User: The target is holo-ACP synthase from an Actinomycetota bacterium: MDLVSVARLQHLLAVVGEPFSRKTWTTQEVTDCAGRTESLAARWAAKEATLKALGVGVDEIPMTDIEIYSQQSGAPELALSGRAAAAGRDAGLNCWSVSLSHDSGLAIAFVIGLGA

The starting design is an antibody Fv: VH: EVQLQQSGPELVQPGASVKISCKTSGYNFTLSAVHWVKQSHGKSLEWIGGIIPLDDVTSYKQSFKDKATLTVDKSSSTAYMELNSLTSEDSAVYYCATSGGGYWGQGTLVTVSA VL: DILLTQSPAILSVSPGERVSFSCRASQSVEDFFHWFQQRINGSPRLLIEYVSTLASGIPSRFSGSGSGTDFTLTINSVESEDIADYYCQQLYTLPATFGSGTKLEIK

A model of the two together, with the target as the first chain:
């Protein structure tokens, strides 16, 4: 589980800008969020939670290797690629579940990785 | 490549308004702030304000809150700054820039005639 | 607002000399600190980002150092094309602020 402040996201977009956003979200994630800042914050929280579940630091795995898709139902789905996928295999985790919520300027994500 | 292309020079009378455009390309416009900077002749750079296109959140230096208005058009990836009630003290070169200053527009000269 | 104090206002040196530009912040800006070059009639050009990271396309004779409140830009061997104004900037907090600049002259 992880928590992200919408205000902190806005601050980083203002003072760091494109280098921060390029490292944090894929093009598809930005499209799926459709300009909703809380939705981007929730995906950021999901990536942080996934790093915790993998037991690795932010320096070891690009955040864009952890991608949150919107299913047709609107339900979020988590997919790993690149170094994140390798870390999942090394940890014996091949099934992932994610839940997202936001309220009052905060976004939260709950992530579970399971072995088969 | 990242480019910021500003509108051309303006010669205006006191009391008028001017709207400067900053057309961007080569990066994700919605997820990076556009900053505006004033440089009077022979003087240092002065930050005016910035706008985040994602949610139209603006910040202004206090001295520019009643002078400048920042907007964006996401469909054209263009940022705008409107300066109102112009006086000779507003005569300057105005720049748009990305966060961190990696990329700057070419500048727009605004001259307010007496 | 965070005040940036640049010194000296003017540096006058011979080609090939090593020069250093000083910038002092009124409070810590961590590493959200940048250096810019502005040649006559030009736009500001990013030289050093995040204290010490050389921007793309900038010659290796430029370097940056410092931390917290005290920052230095160095040109190891000044060339004639380095005639310009040099500005420091913090973007740790808004409003963003710039130093008053240091003019580099070559004898």
């Amino acid at each position: 589980m992880d928590l992200v402040s919408v205000a902190r996201l806005q601050h980083l977009l203002a003072v760091v800008g494109e280098p921060f956003s390029r490292k944090t979200w894929t093009t598809q994630e930005v499209t799926d969020c459709a300009g909703r800042t809380e939705s981007l914050a929730a995906r950021w929280a999901a990536k942080e939670a996934t790093l915790k579940a993998l037991g690795v630091g932010v320096d070891e795995i690009p955040m864009t290797d952890i991608e949150i898709y919107s299913q047709q139902s609107g339900a979020p789905e988590l997919a790993l690629s690149g170094r994140a996928a390798a870390a999942g295999r090394d940890a014996g985790l091949n099934c992932w579940s994610v839940s997202l919520s936001h309220d009052s300027g905060l976004a939260i994500a709950f992530v579970i990785g399971l072995g088969a | 490549e990242v480019q910021l292309q500003q509108s051309g020079p303006e010669l205006v009378q006191p009391g008028a308004s001017v709207k400067i455009s900053c057309k961007t390309s080569g990066y994700n416009f919605t997820l990076s702030a556009v900053h505006w900077v004033k440089q009077s002749h022979g003087k240092s750079l002065e930050w005016i304000g910035g706008i985040i296109p994602l949610d139209d959140v603006t910040s202004y230096k206090q001295s520019f809150k009643d002078k400048a208005t920042l907007t964006v058009d996401k469909s054209s990836s263009t940022a705008y700054m409107e300066l109102n009630s112009l006086t000779s003290e507003d005569s300057a070169v105005y720049y748009c820039a990305t966060s961190g200053g990696g990329y700057w527009g070419q500048g727009t000269l605004v001259t307010v005639s007496a | 607002d965070i005040l940036l104090t640049q010194s000296p206002a003017i540096l006058s040196v011979s080609p090939g000399e090593r020069v250093s530009f000083s910038c002092r912040a009124s409070q810590s800006v961590e590493d959200f600190f940048h250096w810019f070059q502005q040649r006559i009639n030009g736009s500001p050009r990013l030289l050093i980002e995040y204290v010490s990271t050389l921007a793309s396309g900038i010659p290796s004779r430029f370097s940056g150092s410092g931390s917290g409140t005290d920052f230095t830009l160095t040109i190891n061997s000044v060339e004639s094309e380095d005639i310009a104004d040099y500005y420091c900037q913090q973007l740790y907090t808004l409003p963003a602020t710039f130093g008053s600049g240091t003019k580099l002259e070559i004898k």

How does it sit?

Model: It lies across the target's helical stretch from Q10 to S21, including the loop residue G17. Numbering is sequential along each chain; H: and L: mark the heavy and light chains, and unprefixed residues are the target's. All structures and outcomes here are computed predictions, not experimental measurements.

CDR-H1 follows the target from L13 to S21, making several hydrogen bonds involving backbone atoms. CDR-H2 reaches Q10, G35, T37 and L40, CDR-H3 meets A14 and V16, and CDR-L3 touches H11 and V15. This design is the initial baseline.

User: What happens with H:L31P, H:S32D and L:Y92H?

Model: The design ranks far lower. In the baseline, H:L31 hydrogen-bonds to S21 through its backbone, as L:Y92 does to H11, while H:S32 bonds to the E18 backbone. Proline restricts the main chain, and aspartate brings negative charge beside E18. Either could hurt, but the variant has no reliable pose, so its contacts are unknown.

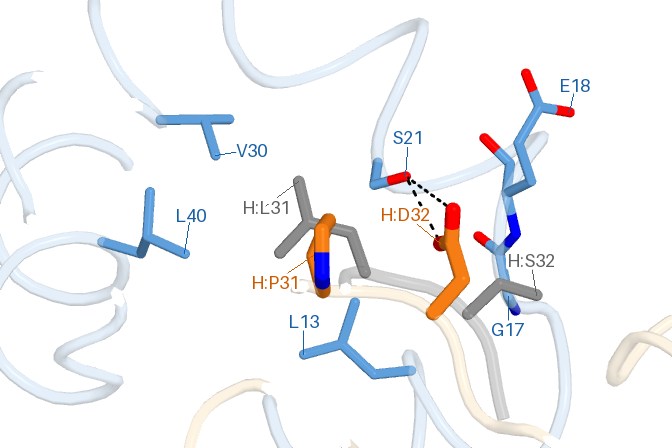
H:L31P and H:S32D near G17, E18 and S21, with old side chains gray, new ones orange and target residues blue. Only one of the repeated predictions is pictured each time, with dashes for its possible hydrogen bonds; only those that persist from model to model count as bonds in the text.

User: And H:L31R with H:D55S?

Model: This pair comes out far behind in the prediction, with no dependable placement. H:L31 rests against S21 and V30, a patch that may suit leucine better than a long, charged arginine. Serine may be too short to keep the hydrogen bonds from H:D55 to Q10 and T37.

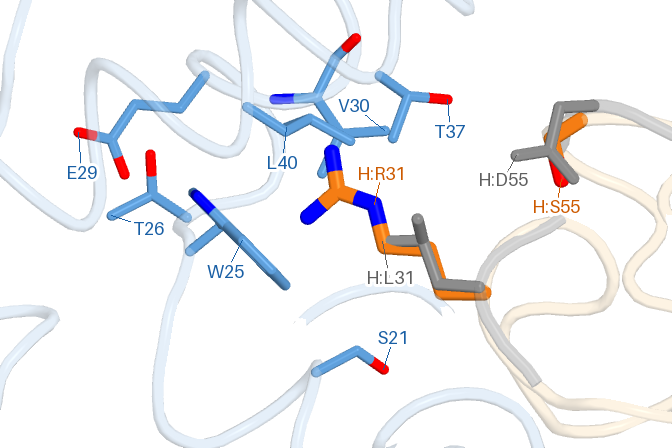
H:L31R and H:D55S overlaid on the baseline pose, near S21, V30 and T37.

User: How about H:S32R, H:S99F and L:T93A?

Model: The calculation strongly disfavors them and settles on no clear pose. Both serines bond to target backbone, H:S32 at E18 and H:S99 at A14, so bulky replacements may not fit, even though arginine complements E18's charge. L:T93 only grazes H11.

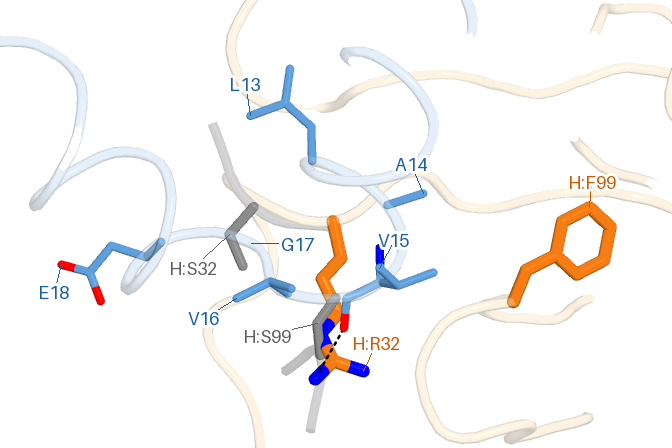
H:S32R and H:S99F beside target residues L13 through E18.

User: What do H:L54N, L:Y92P and L:T93G do?

Model: Together they are predicted to be highly deleterious, leaving the pose uncertain. Asparagine puts a polar amide where H:L54 nestles against G35, T37 and L40. Proline followed by glycine could also reshape CDR-L3, whose backbone bonds to H11.

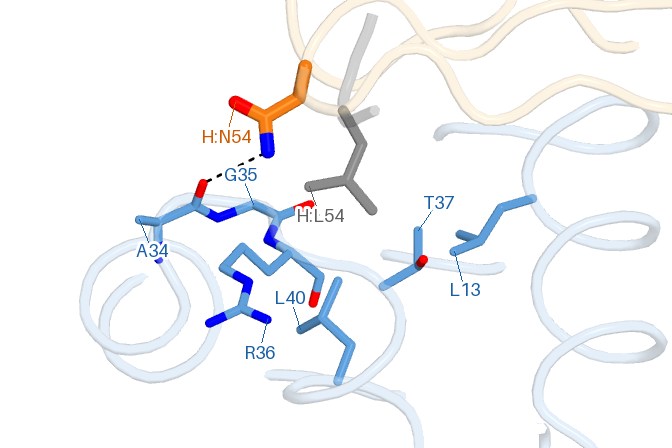
H:L54N with G35, T37 and L40.

User: Suppose the substitutions are H:Y27A, H:S99Q and L:Y50Q.

Model: That design ranks much lower and cannot be placed reliably. Alanine removes the ring that H:Y27 lays against E18, and glutamine may be too long for the space H:S99 occupies by A14 and V16. L:Y50 has only marginal contact with V16.

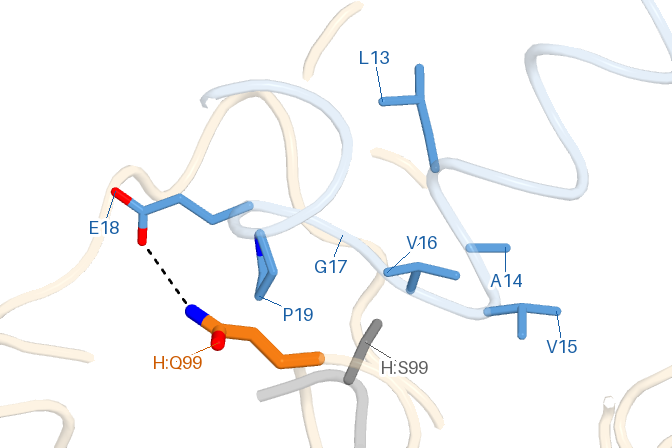
H:S99Q among A14, V15, V16 and G17.

User: What about H:S32H, H:H35Y and H:L54N?

Model: They fall far behind in the prediction, without a trustworthy complex. H:S32 and H:H35 bond to the backbone of E18 and A14 respectively, and larger side chains could spoil that spacing. Asparagine again replaces the nonpolar contact near L40, though its own effect is not isolated.

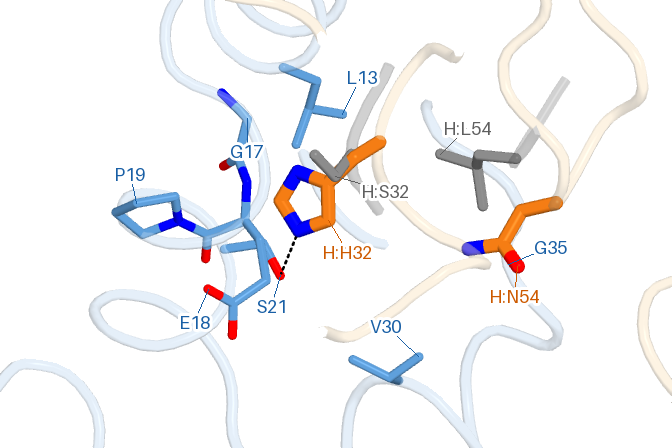
H:S32H and H:L54N near G17, E18 and G35.

User: How do H:N28T, H:S32D and H:A33V fare?

Model: The set is heavily disfavored by the calculation, and its pose is unresolved. H:A33 shares a backbone-to-backbone hydrogen bond with L13 and sits against A14, where a branched valine might force the chains apart. Aspartate may repel E18, which H:N28 merely brushes.

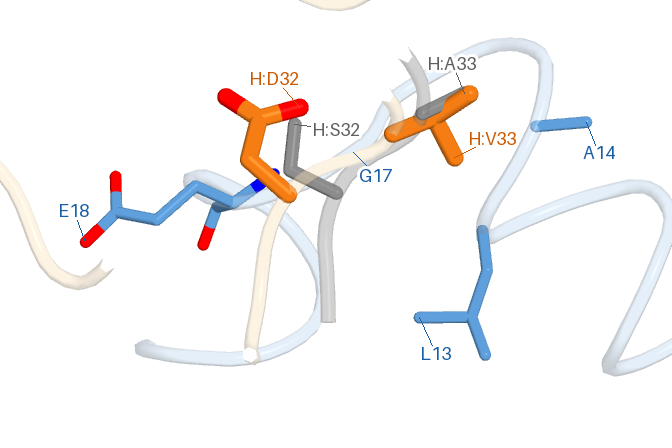
H:S32D and H:A33V with L13, A14, G17 and E18.

User: What is the result of H:L54V with H:S99A?

Model: It ranks higher, and both substitutions enter the baseline. H:V54 keeps the contact with G35 but gives up T37 and L40. H:A99 loses serine's hydrogen bond to A14 and only lightly touches L13 through G17.

Those losses don't explain the gain. However, H:L31 now also packs against L13, and H:D55 rests on T37 in place of bonding to it, so the smaller side chains may let the heavy chain settle differently. Neither substitution can take the credit alone.

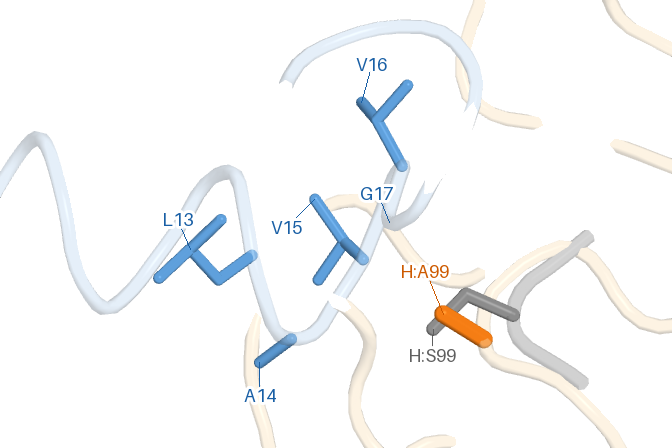
H:S99A beside target residues L13 through G17.

User: From that baseline, what about H:A33I and H:V57E?

Model: The prediction puts them far behind and offers no firm pose. Isoleucine, like valine earlier, adds branched bulk where H:A33 closely approaches L13 and A14, possibly straining the backbone hydrogen bond. Glutamate adds charge at H:V57, which scarcely reaches Q10.

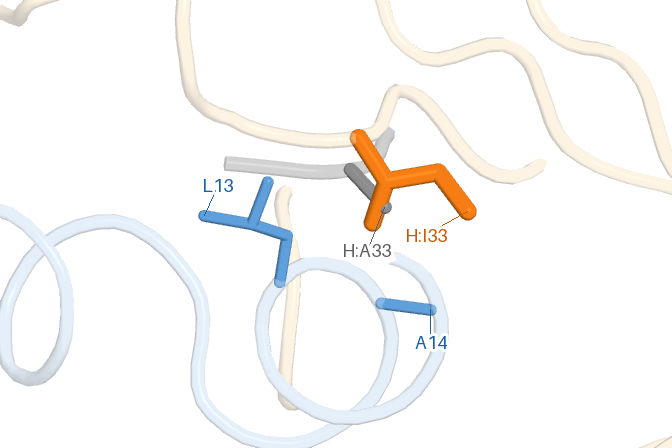
H:A33I next to L13 and A14.

User: And H:S32Y with L:L94Y?

Model: The combination is predicted to be very deleterious, with no convincing placement. Tyrosine retains a hydroxyl but holds it much farther out than H:S32 does, probably too far for the E18 backbone. The other ring replaces a leucine that now just skims A14 and V15.

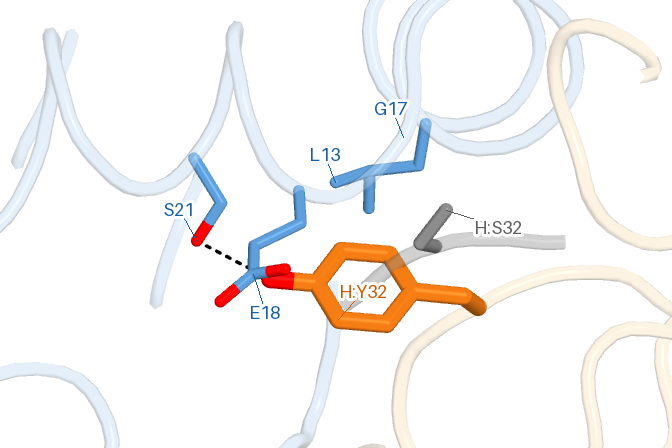
H:S32Y near G17, E18 and S21.

User: Where do H:S32D, H:A99N and L:F32L land?

Model: They rank far below the baseline, and the pose is in doubt. Aspartate again brings like charge toward E18, while asparagine puts a polar amide by the largely nonpolar A14 to V16 stretch. L:F32 makes only glancing contact with V15 and V16, so its part is unclear.

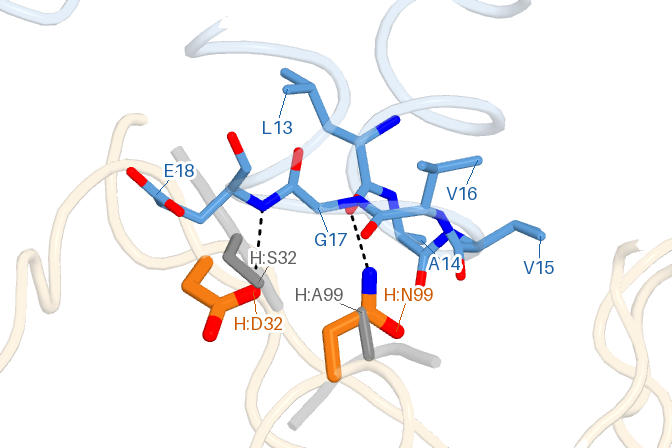
H:A99N and H:S32D along target residues L13 through E18.

User: What does the calculation make of H:N28D and L:L91W?

Model: It disfavors them by a wide margin and finds no reliable arrangement. L:L91 lies against V15, an aliphatic pairing that tryptophan may overcrowd. H:N28 is peripheral, but aspartate there adds negative charge near E18.

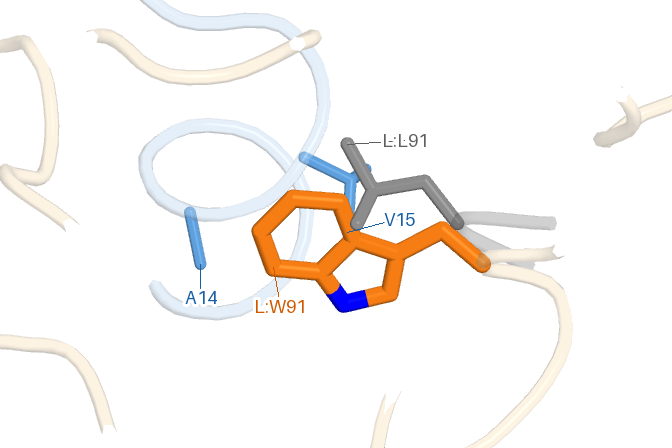
L:L91W with A14 and V15.

User: How about H:L31W and H:H35V?

Model: This design comes out far behind in the prediction, with its placement unsettled. H:L31 fits among L13, S21 and V30, where tryptophan may be too large. Valine's side chain cannot make the hydrogen bond that H:H35 forms with the A14 backbone.

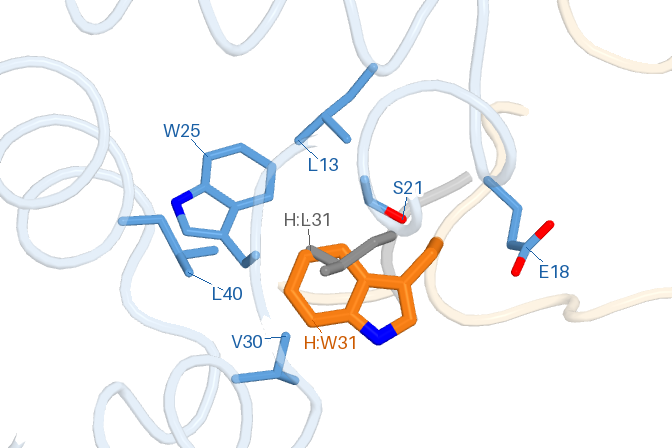
H:L31W among L13, S21 and V30.

User: What follows from H:I52D and L:L91Y?

Model: The design ranks much lower and lacks a credible pose. H:I52 covers Q10 and L13, and burying aspartate against a leucine would probably be costly. Tyrosine, like tryptophan, may be too bulky where L:L91 meets V15.

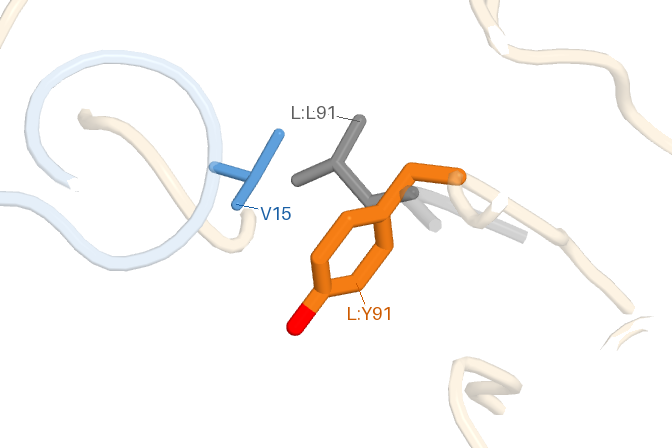
L:L91Y overlaid on the baseline pose beside V15.

User: Consider H:L31G with H:S32Y.

Model: These are predicted to be strongly deleterious, and no dependable complex emerges. Glycine removes the side chain touching L13, S21 and V30, while tyrosine may crowd G17 and E18. Emptying the neighboring position apparently does not compensate for the ring.

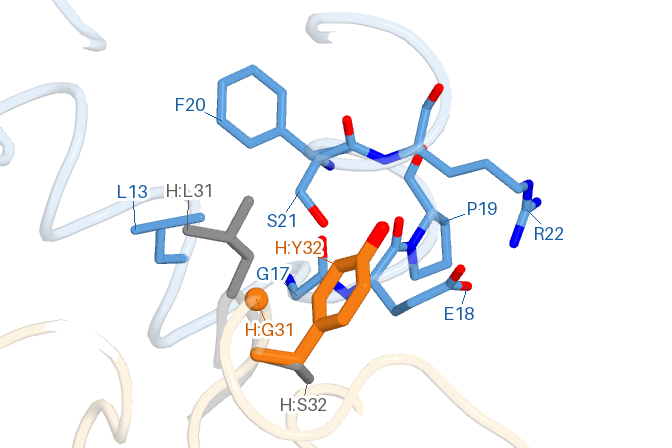
H:L31G and H:S32Y overlaid on the baseline pose near L13, G17, E18 and S21.

User: What about H:A99P, H:G100A and L:Y92V?

Model: The calculation strongly favors them, and all three join the baseline. Where H:A99 made only light contact, H:P99 packs against A14, V15, V16 and G17. Its compact nonpolar ring plausibly fills that space and stiffens CDR-H3.

H:A100 just grazes V15, whereas glycine grazed both V15 and V16. L:V92 restores the backbone hydrogen bond to H11, a contact that had faded to a faint touch in the previous baseline. Proline shows the clearest packing change, but the gain belongs to the group.

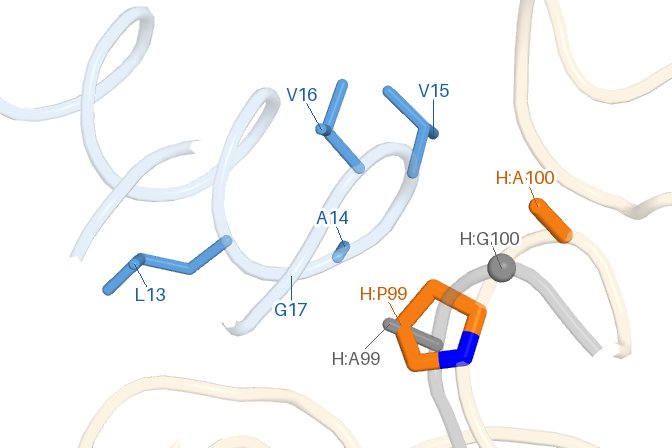
H:A99P and H:G100A beside A14, V15, V16 and G17.

User: And H:S32R with H:D55E on that baseline?

Model: They rank far lower, with no secure pose. Arginine again may be too large beside G17 and E18. H:D55 bonds to Q10 and rests on T37; glutamate preserves its charge but extends its reach, which could misalign those contacts.

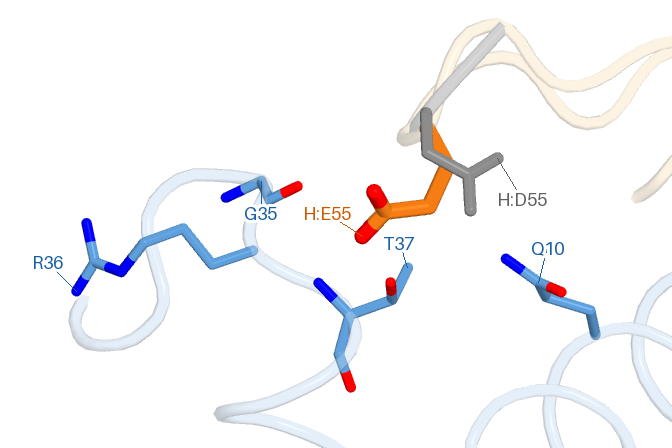
H:D55E overlaid on the baseline pose near Q10 and T37.

User: Which design is best overall?

Model: The one carrying H:L54V, H:S99P, H:G100A and L:Y92V relative to the start. It ranks far higher than the starting design, and its interface is predicted with confidence: VH: EVQLQQSGPELVQPGASVKISCKTSGYNFTLSAVHWVKQSHGKSLEWIGGIIPVDDVTSYKQSFKDKATLTVDKSSSTAYMELNSLTSEDSAVYYCATPAGGYWGQGTLVTVSA VL: DILLTQSPAILSVSPGERVSFSCRASQSVEDFFHWFQQRINGSPRLLIEYVSTLASGIPSRFSGSGSGTDFTLTINSVESEDIADYYCQQLVTLPATFGSGTKLEIK

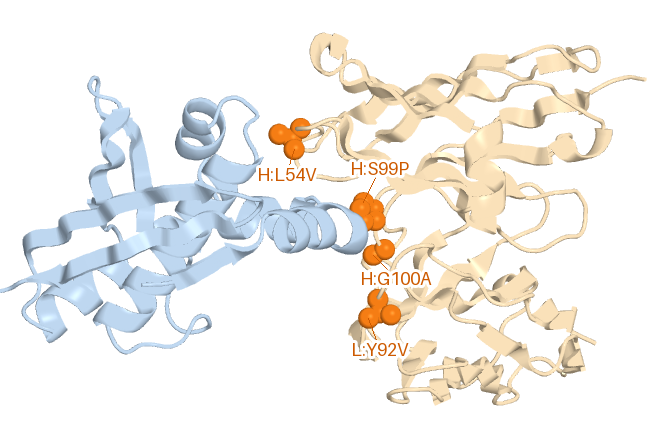
The final complex, with the target pale blue, the binder pale orange and side chains that differ from the start as orange spheres.

User: So what does this target want from a binder?

Model: The predictions favor a close fit along L13 to S21, with compact side chains that let the backbones approach. That means serine at H:32 beside G17 and E18, alanine at H:33 against L13 and A14, and a small nonpolar residue at H:99, with proline in the best design. H:H35 supplies a hydrogen bond to the A14 backbone, and H:D55 another to Q10.

Around these, the favored design places aliphatic side chains: H:L31 on L13, S21 and V30, H:I52 on Q10 and L13, H:V54 on G35, and L:L91 on V15. The rings of H:Y27 and L:F32 cover E18 and V15, and the backbone of L:V92 bonds to H11.

The calculations argue against added bulk at H:32, H:33 and L:91, large or amide side chains at H:99, negative charge near E18, and polar replacements at H:31, H:52 and H:54. Because every substitution is tested in combination, these are inferred preferences, firmest at H:32, where each of several replacements appears only in designs that rank far lower.